Substitutions in a minibinder against phosphopantothenoylcysteine decarboxylase

The target was phosphopantothenoylcysteine decarboxylase from a seed plant, an enzyme of coenzyme A biosynthesis. The site comprised a helical stretch, an adjoining strand with its flanking loops, and a helix near the C terminus.

Target sequence: MATMECTPPERELVQSNLQTGKPHVLLAATGSVAAIKFENLCRSFSEWADVRAVATKSALHFIDKASLPKDVILYTDDDEWSSWKKIGDDVLHIELRKWADLMVIAPLSANTLAKISGGLCDNLLTCIVRAWDFSKPLFVAPAMNTLMWNNPFTERHLNLITELGISLIPPITKRLACGDYGNGAMAEPSIIYSTVRLSFSQSILNGS

The starting binder was a helical protein of 75 residues: GAAEYARRTERAMQEMIEILVDEMDAAGVTSKKERNSLKVGLIEALLAMAELPSFDPDRVDKPGVVEDFLRRFAQ

Predicted structure:
């Protein structure tokens, strides 16, 4: 005999959890040859998240805009300048920081690391960071020459930003064309993607 | 299938990250820098472990993996 089944309690709750939209991920690239891998990051994150991208002028030398996923909007310094025409217009760097649930800067160059550690905001990306809500995750994946990576300024600047709660995805060691090993190469895009996704998903579940 | 294995692997990793968070809470680790470093470090170790042919998400000793990680990290 079948028991009379009550309507499952709060199917609305189940739908609400399933209606949690894709996370809003702001991906940023700075000036490093590792930015040739930025399209791979955009593609990987687009499988999980709604992605918007930011690139510094120096990063644009390494990014083929046409190769980015079609649903990824790429913002540059020109966009902030050209889009703000009068008082009352949205300020782009504030709009992007409000939109993002998390940000990933990959590659993070030594130059931009120094700017962020000092609170400088002289371009779109550094203005976003300067206005960042640090209750939201911010990940960085450094990429720089081995001599720059081993420089004492790098350690000092990394300490400054990680004390703010920025999460460091460490560079890796790679065999260079000369046969030596370099230890400032950006982590692989698949590692960056998995680390961010796993860390963010866990934080949502625990509310931390 | 391959998709189901990937989901079980991710679930096992999430459980191990949760064990780490509980251990940090129990040990009074409150620094954002330290907590973030531990989380990223464990995740990197888990990703490397999951690439090993011997890895089985249904048989891994989850508390033991986290304990081994913490022992190595403390060095």
């Amino acid at each position: 005999m079948a028991t009379m089944e009550c309507t499952p309690p709060e199917r609305e709750l189940v739908q609400s959890n399933l209606q949690t939209g894709k996370p809003h991920v702001l991906l940023a690239a700075t000036g490093s040859v590792a930015a040739i891998k930025f399209e791979n990051l955009c593609r990987s994150f687009s499988e999980w998240a709604d992605v918007r991208a930011v690139a510094t002028k120096s990063a644009l030398h390494f990014i083929d805009k046409a190769s980015l996923p079609k649903d990824v909007i790429l913002y540059t310094d020109d966009d902030e300048w050209s889009s703000w025409k009068k008082i009352g217009d949205d300020v782009l760097h504030i709009e992007l920081r409000k939109w993002a649930d998390l940000m990933v800067i990959a590659p993070l160059s030594a130059n931009t690391l120094a700017k962020i550690s000092g609170g400088l905001c002289d371009n779109l990306l550094t203005c976003i960071v300067r206005a960042w809500d640090f209750s939201k995750p911010l990940f960085v994946a450094p990429a720089m020459n081995t001599l720059m990576w081993n420089n004492p300024f790098t350690e000092r600047h990394l300490n400054l930003i990680t004390e703010l709660g920025i999460s460091l995805i460490p560079p890796i060691t790679k065999r260079l064309a000369c046969g030596d090993y370099g230890n400032g190469a950006m982590a692989e895009p698949s590692i960056i993607y998995s680390t961010v996704r796993l860390s963010f998903s866990q934080s949502i579940l625990n509310g931390s | 299938g391959a998709a189901e294995y990937a989901r079980r692997t991710e679930r096992a990793m999430q459980e191990m990250i949760e064990i780490l968070v509980d251990e940090m809470d129990a040990a009074g680790v409150t620094s954002k820098k330290e907590r973030n470093s531990l989380k990223v470090g464990l995740i990197e170790a888990l990703l490397a472990m999951a690439e090993l042919p011997s890895f089985d998400p249904d048989r891994v000793d989850k508390p033991g993996v986290v304990e081994d990680f913490l022992r190595r990290f403390a060095q």

Binder helix 1 lay against target Arg197, Leu198 and Gln202, while helix 2 reached from target Asn159 and Gly165 to Ser194 and Thr195. All structures and effects were computed rather than measured, with each mutant's predicted interface compared against that of the best design so far.

The first mutant changed binder Lys32, which rested against target Gly165, to Gln. With this substitution in place, the binder was predicted to bind far worse. No reliable pose emerged, leaving the cause unclear.

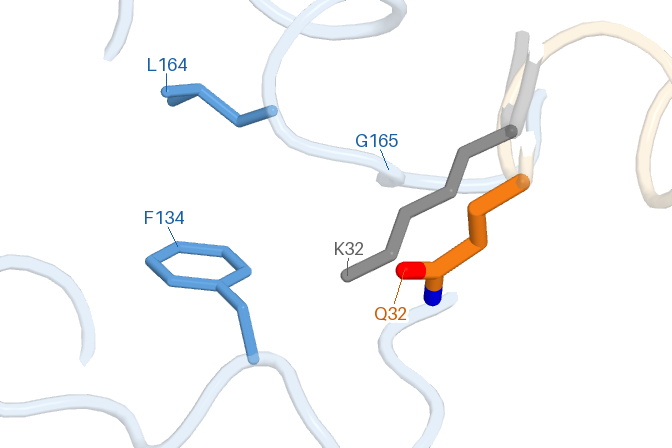
Lys32 to Gln near target Phe134, Leu164 and Gly165, with the old side chain gray, the new one orange and target residues blue. Throughout, dashed lines are the polar contacts of just the one model drawn; the text follows the consensus of the predictions, so the two can differ.

Binder Gln14, which touched target Leu198 and hydrogen-bonded to its backbone, was changed to His. Predicted binding moved sharply downward. The mutant could not be placed with confidence; a rigid, polar ring may have fitted poorly beside Leu198.

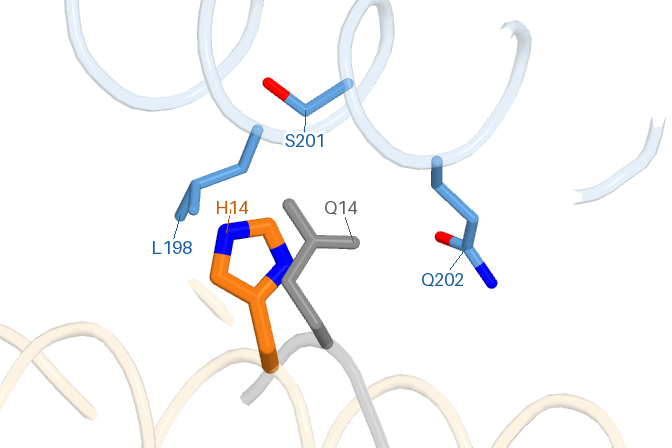
Gln14 to His near target Leu198, Ser201 and Gln202.

Binder Val21 to Ser, Lys33 to Arg and Val40 to Glu were combined. On the target, Val21 had grazed Gln202 and Asn206, Lys33 had engaged Asn159, Thr162 and Glu163, and Val40 had met Thr195. Modelled binding trailed far behind that of the starting design, with no dependable pose. A charge at position 40 may have disturbed packing, but no substitution was tested alone.

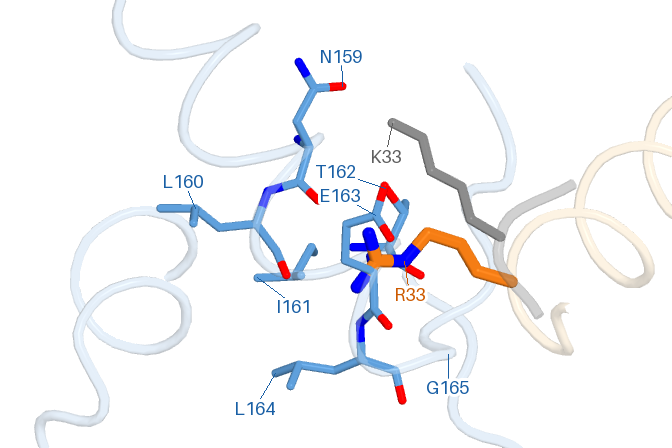
Lys33 to Arg, overlaid on the earlier pose, near target Asn159, Thr162 and Glu163.

Binder Glu44, in marginal contact with target Ile169 and Pro170, was shortened to Asp. According to the prediction, this probably impaired binding severely. The pose was uncertain, but a short, charged side chain plausibly suited these nonpolar neighbours poorly.

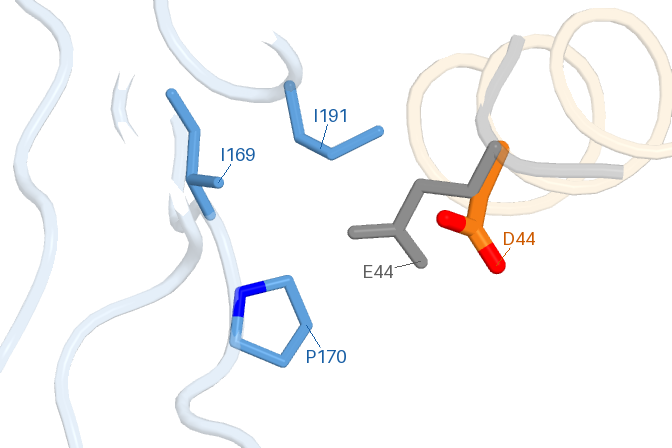
Glu44 to Asp near target Ile169, Pro170 and Ile191.

Binder Glu10, which formed a salt bridge with target Arg197 and touched Leu198, was changed to Gln. Our model estimated that this greatly diminished binding. It found no settled arrangement, suggesting that the starting interface depended on the charge pair.

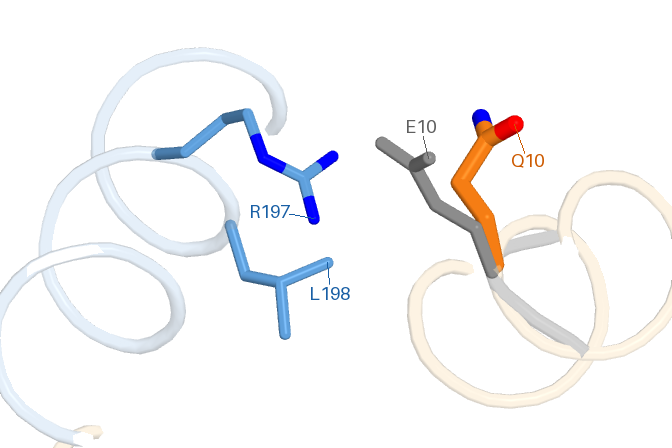
Glu10 to Gln, overlaid on the earlier pose, near target Arg197 and Leu198.

Binder Glu18, which only brushed target Gln202 and Asn206 from helix 1, was changed to Gln. The resulting binder was expected to bind far better and became the best design so far. Gln18 hydrogen-bonded to Asn206, and binder Asn36 gained contact with target Ser167. An amide can donate hydrogen bonds as well as accept them, which may have suited the neighbouring target amides better than a carboxylate did.

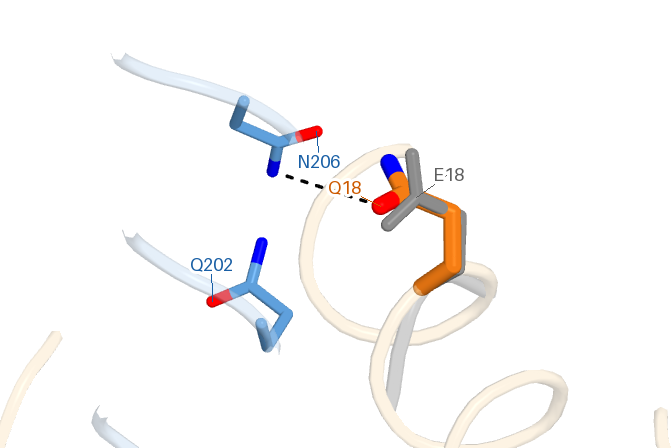
Glu18 to Gln near target Gln202 and Asn206.

With Gln18 carried forward, the binder received Ile17 to Tyr, Val21 to Leu and Ile43 to Tyr. Ile17 had touched target Gln202, Val21 had skirted Gln202 and Asn206, and Ile43 had nestled among Thr195, Leu198 and Ser199. Computed binding fell steeply. No trustworthy pose resulted; the aromatic rings may have crowded the target helix, although individual effects could not be separated.

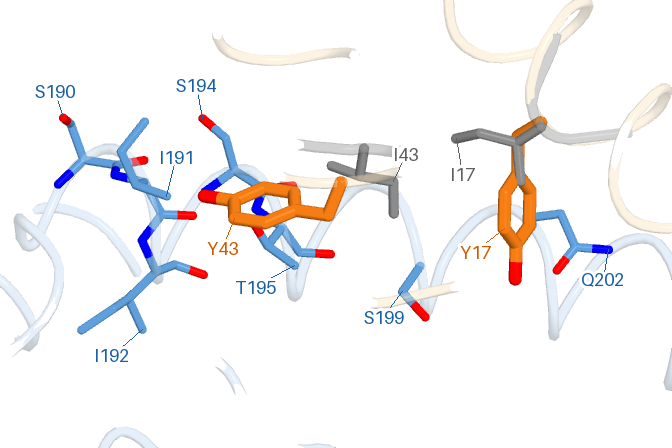
Ile43 to Tyr and Ile17 to Tyr, overlaid on the earlier pose, near target Thr195, Ser199 and Gln202.

Binder Ile17, lying against target Gln202, was next changed alone to Leu. Predicted binding fell well short of that of the best design so far. Leu17 still touched Gln202 and also reached Leu198, so the contacts did not explain this large loss.

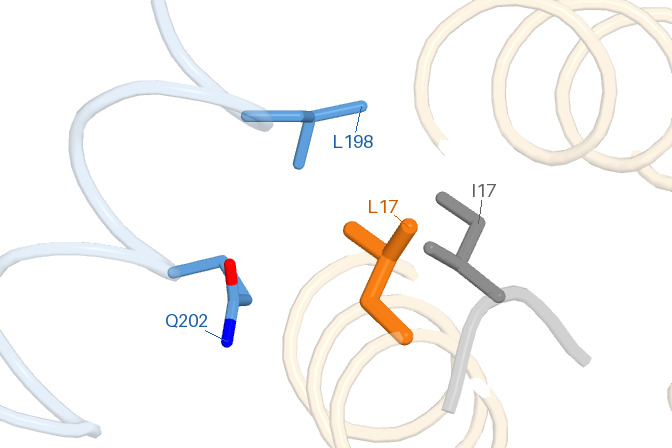
Ile17 to Leu near target Leu198 and Gln202.

Another mutant combined binder Glu10 to Tyr, Ile17 to Phe and Lys33 to Ser. Glu10 and Lys33 had formed salt bridges with target Arg197 and Glu163, respectively, and Ile17 had met Gln202. The combination probably impaired binding greatly, judging by the model, which gave no reliable placement. Lost charge pairs, added bulk or both could have been responsible.

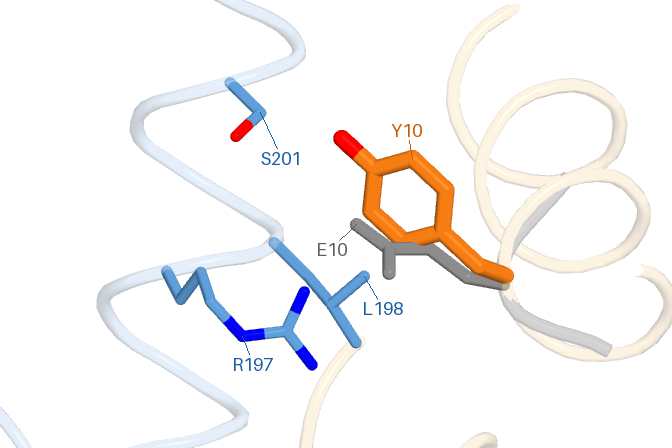
Glu10 to Tyr, overlaid on the earlier pose, near target Arg197, Leu198 and Ser201.

Binder Glu10, the partner of target Arg197, was then changed to Arg. Our model estimated a large drop in binding. The pose was unresolved, but repulsion between the positively charged side chains was a likely cause.

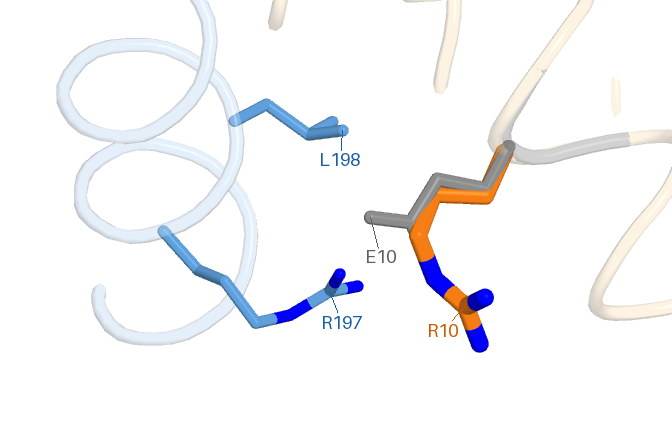
Glu10 to Arg, overlaid on the earlier pose, near target Arg197 and Leu198.

Binder Glu44, now loosely bordering target Ile169, Pro170, Ile191 and Thr195, was changed to Leu. With Leu in place, the binder was predicted to bind far better, and the substitution was retained alongside Gln18. Leu44 packed against Pro170. This largely nonpolar patch apparently preferred a hydrophobic side chain to either Glu or Asp.

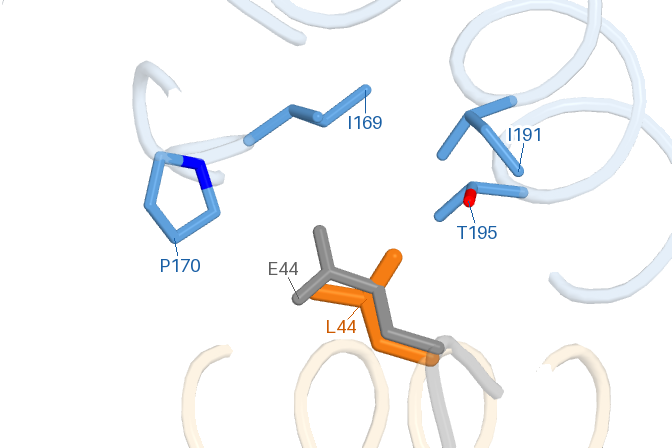
Glu44 to Leu near target Ile169, Pro170, Ile191 and Thr195.

Binder Asn36, which hydrogen-bonded to the backbone of target Gly165 and touched Ser167, was changed to His. The direction of modelled binding was strongly downward. His36 bonded to Ser167 instead, and binder Lys39 lost its hydrogen bond to target Gln202. The smaller amide may have been needed to seat helix 2 against the target backbone.

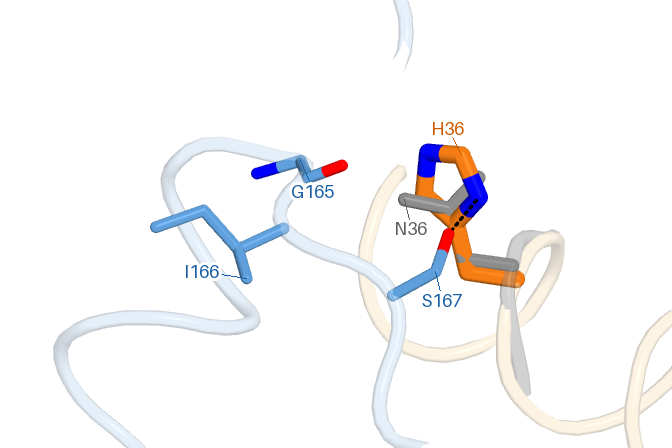
Asn36 to His near target Gly165, Ile166 and Ser167.

Binder Gln18, by then hydrogen-bonded to target Gln202 and Asn206, was shortened to Asn. Predicted binding resembled that of the best design so far, so Gln18 stayed. Asn18 kept the bond to Asn206, and binder Gln14 regained its bond to the backbone of target Leu198. Either amide appeared adequate.

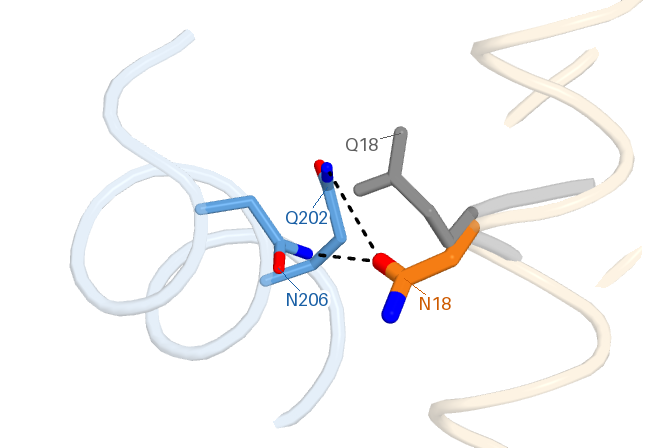
Gln18 to Asn near target Gln202 and Asn206.

Binder Glu10, still paired with target Arg197 and touching Leu198, was again changed to Gln, now with Gln18 and Leu44 present. By the prediction, this probably made little difference to binding, and Glu10 was kept. Gln10 hydrogen-bonded to Arg197. Since the same substitution had been very costly in the starting design, gains elsewhere may have reduced reliance on the salt bridge.

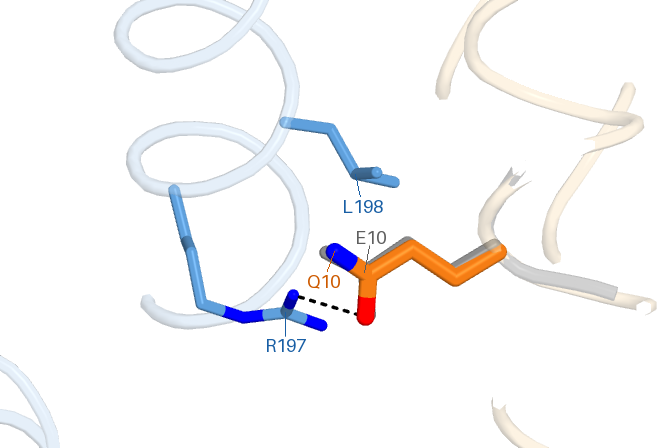
Glu10 to Gln near target Arg197 and Leu198.

Binder Val40, which sat against target Thr195, was enlarged to Ile. Our model estimated essentially unchanged binding, and Val40 remained. Ile40 additionally reached target Phe139 and Ser167, while binder Met13, Gln14 and Lys39 gained contacts and Asn36 lost its packing against Ser167. The broader contact brought no evident benefit.

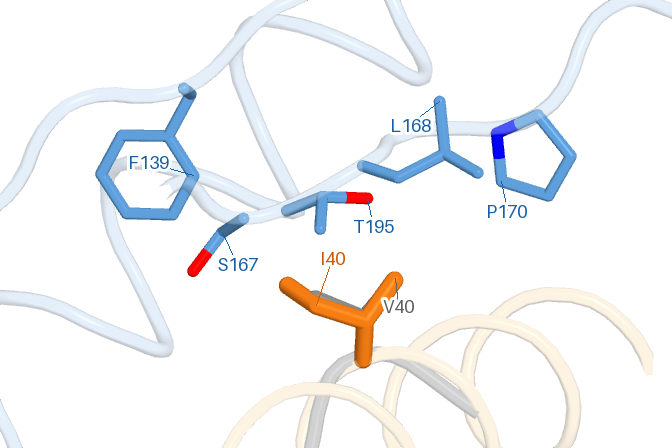
Val40 to Ile near target Phe139, Ser167 and Thr195.

Binder Gln14 to Leu, Lys33 to Arg and Phe73 to Ala were made together. Gln14 had only skimmed target Leu198, Ser201 and Leu205, Lys33 had engaged Asn159, Thr162 and Glu163, and Phe73, in helix 3, had lacked any consistent target contact. With these substitutions, the binder was expected to bind better, and all were carried forward. Leu14 packed against Leu198, Ser201 and Gln202, while Arg33 kept the Glu163 salt bridge and hydrogen-bonded to Thr162 and the Asn159 backbone. Binder Met13 gained contact with Leu198, and Gln18 lost its bond to target Asn206. Both packing and hydrogen bonding may have contributed, but no single substitution could be credited.

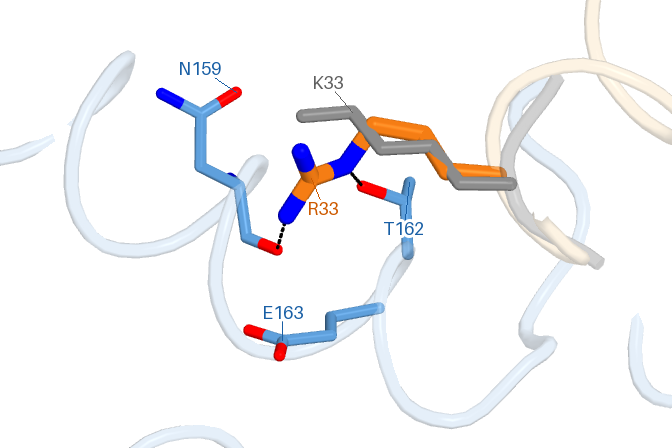
Lys33 to Arg near target Asn159, Thr162 and Glu163.

Binder Met13, now resting on target Leu198, was changed to Thr. Computed binding stayed about level, and Met13 was kept. Thr13 also touched Leu198, suggesting that this contact did not require a long side chain.

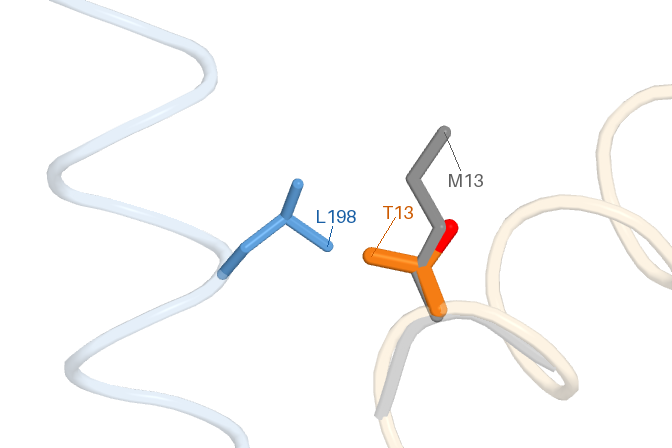
Met13 to Thr near target Leu198.

The best design overall carried Gln14 to Leu, Glu18 to Gln, Lys33 to Arg, Glu44 to Leu and Phe73 to Ala. Its interface was modelled with confidence, and it was predicted to bind far better than the starting design.

Final sequence: GAAEYARRTERAMLEMIQILVDEMDAAGVTSKRERNSLKVGLILALLAMAELPSFDPDRVDKPGVVEDFLRRAAQ

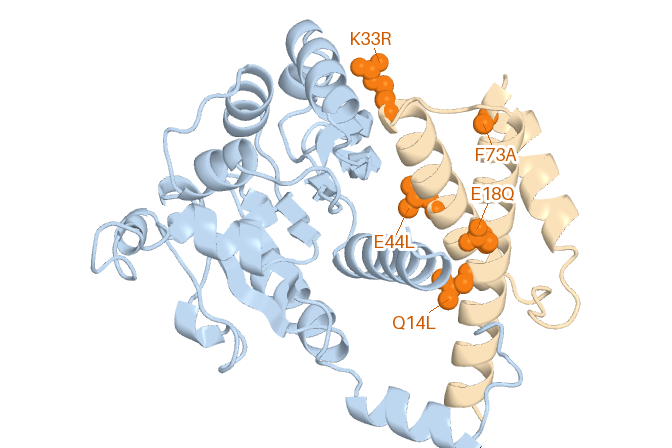
The final complex, with the target pale blue, the binder pale orange and side chains that differ from the start shown as orange spheres.

Taken together, the predictions most clearly favored a neutral amide at binder position 18, beside target Gln202 and Asn206, and hydrophobic Leu at position 44, against target Pro170. Along the target helix from Ser194 to Gln202, the preferred design presented aliphatic side chains at positions 14, 17, 40, 43 and 47, with Lys39 adding hydrogen bonds. Its other polar anchors were Glu10 at target Arg197, Lys32 and Asn36 at target Gly165, and a basic residue at position 33 facing target Glu163. Thr13, Asn18 and Ile40 were tolerated in the binder, as was Gln10 once Gln18 and Leu44 were present. The predictions disfavored acidic residues at binder positions 18 and 44, Arg at 10, His at 14 or 36, Leu at 17 and Gln at 32. Aromatic residues at 10, 17 and 43 and Glu at 40 also appeared unfavorable, although they were tested only in combinations.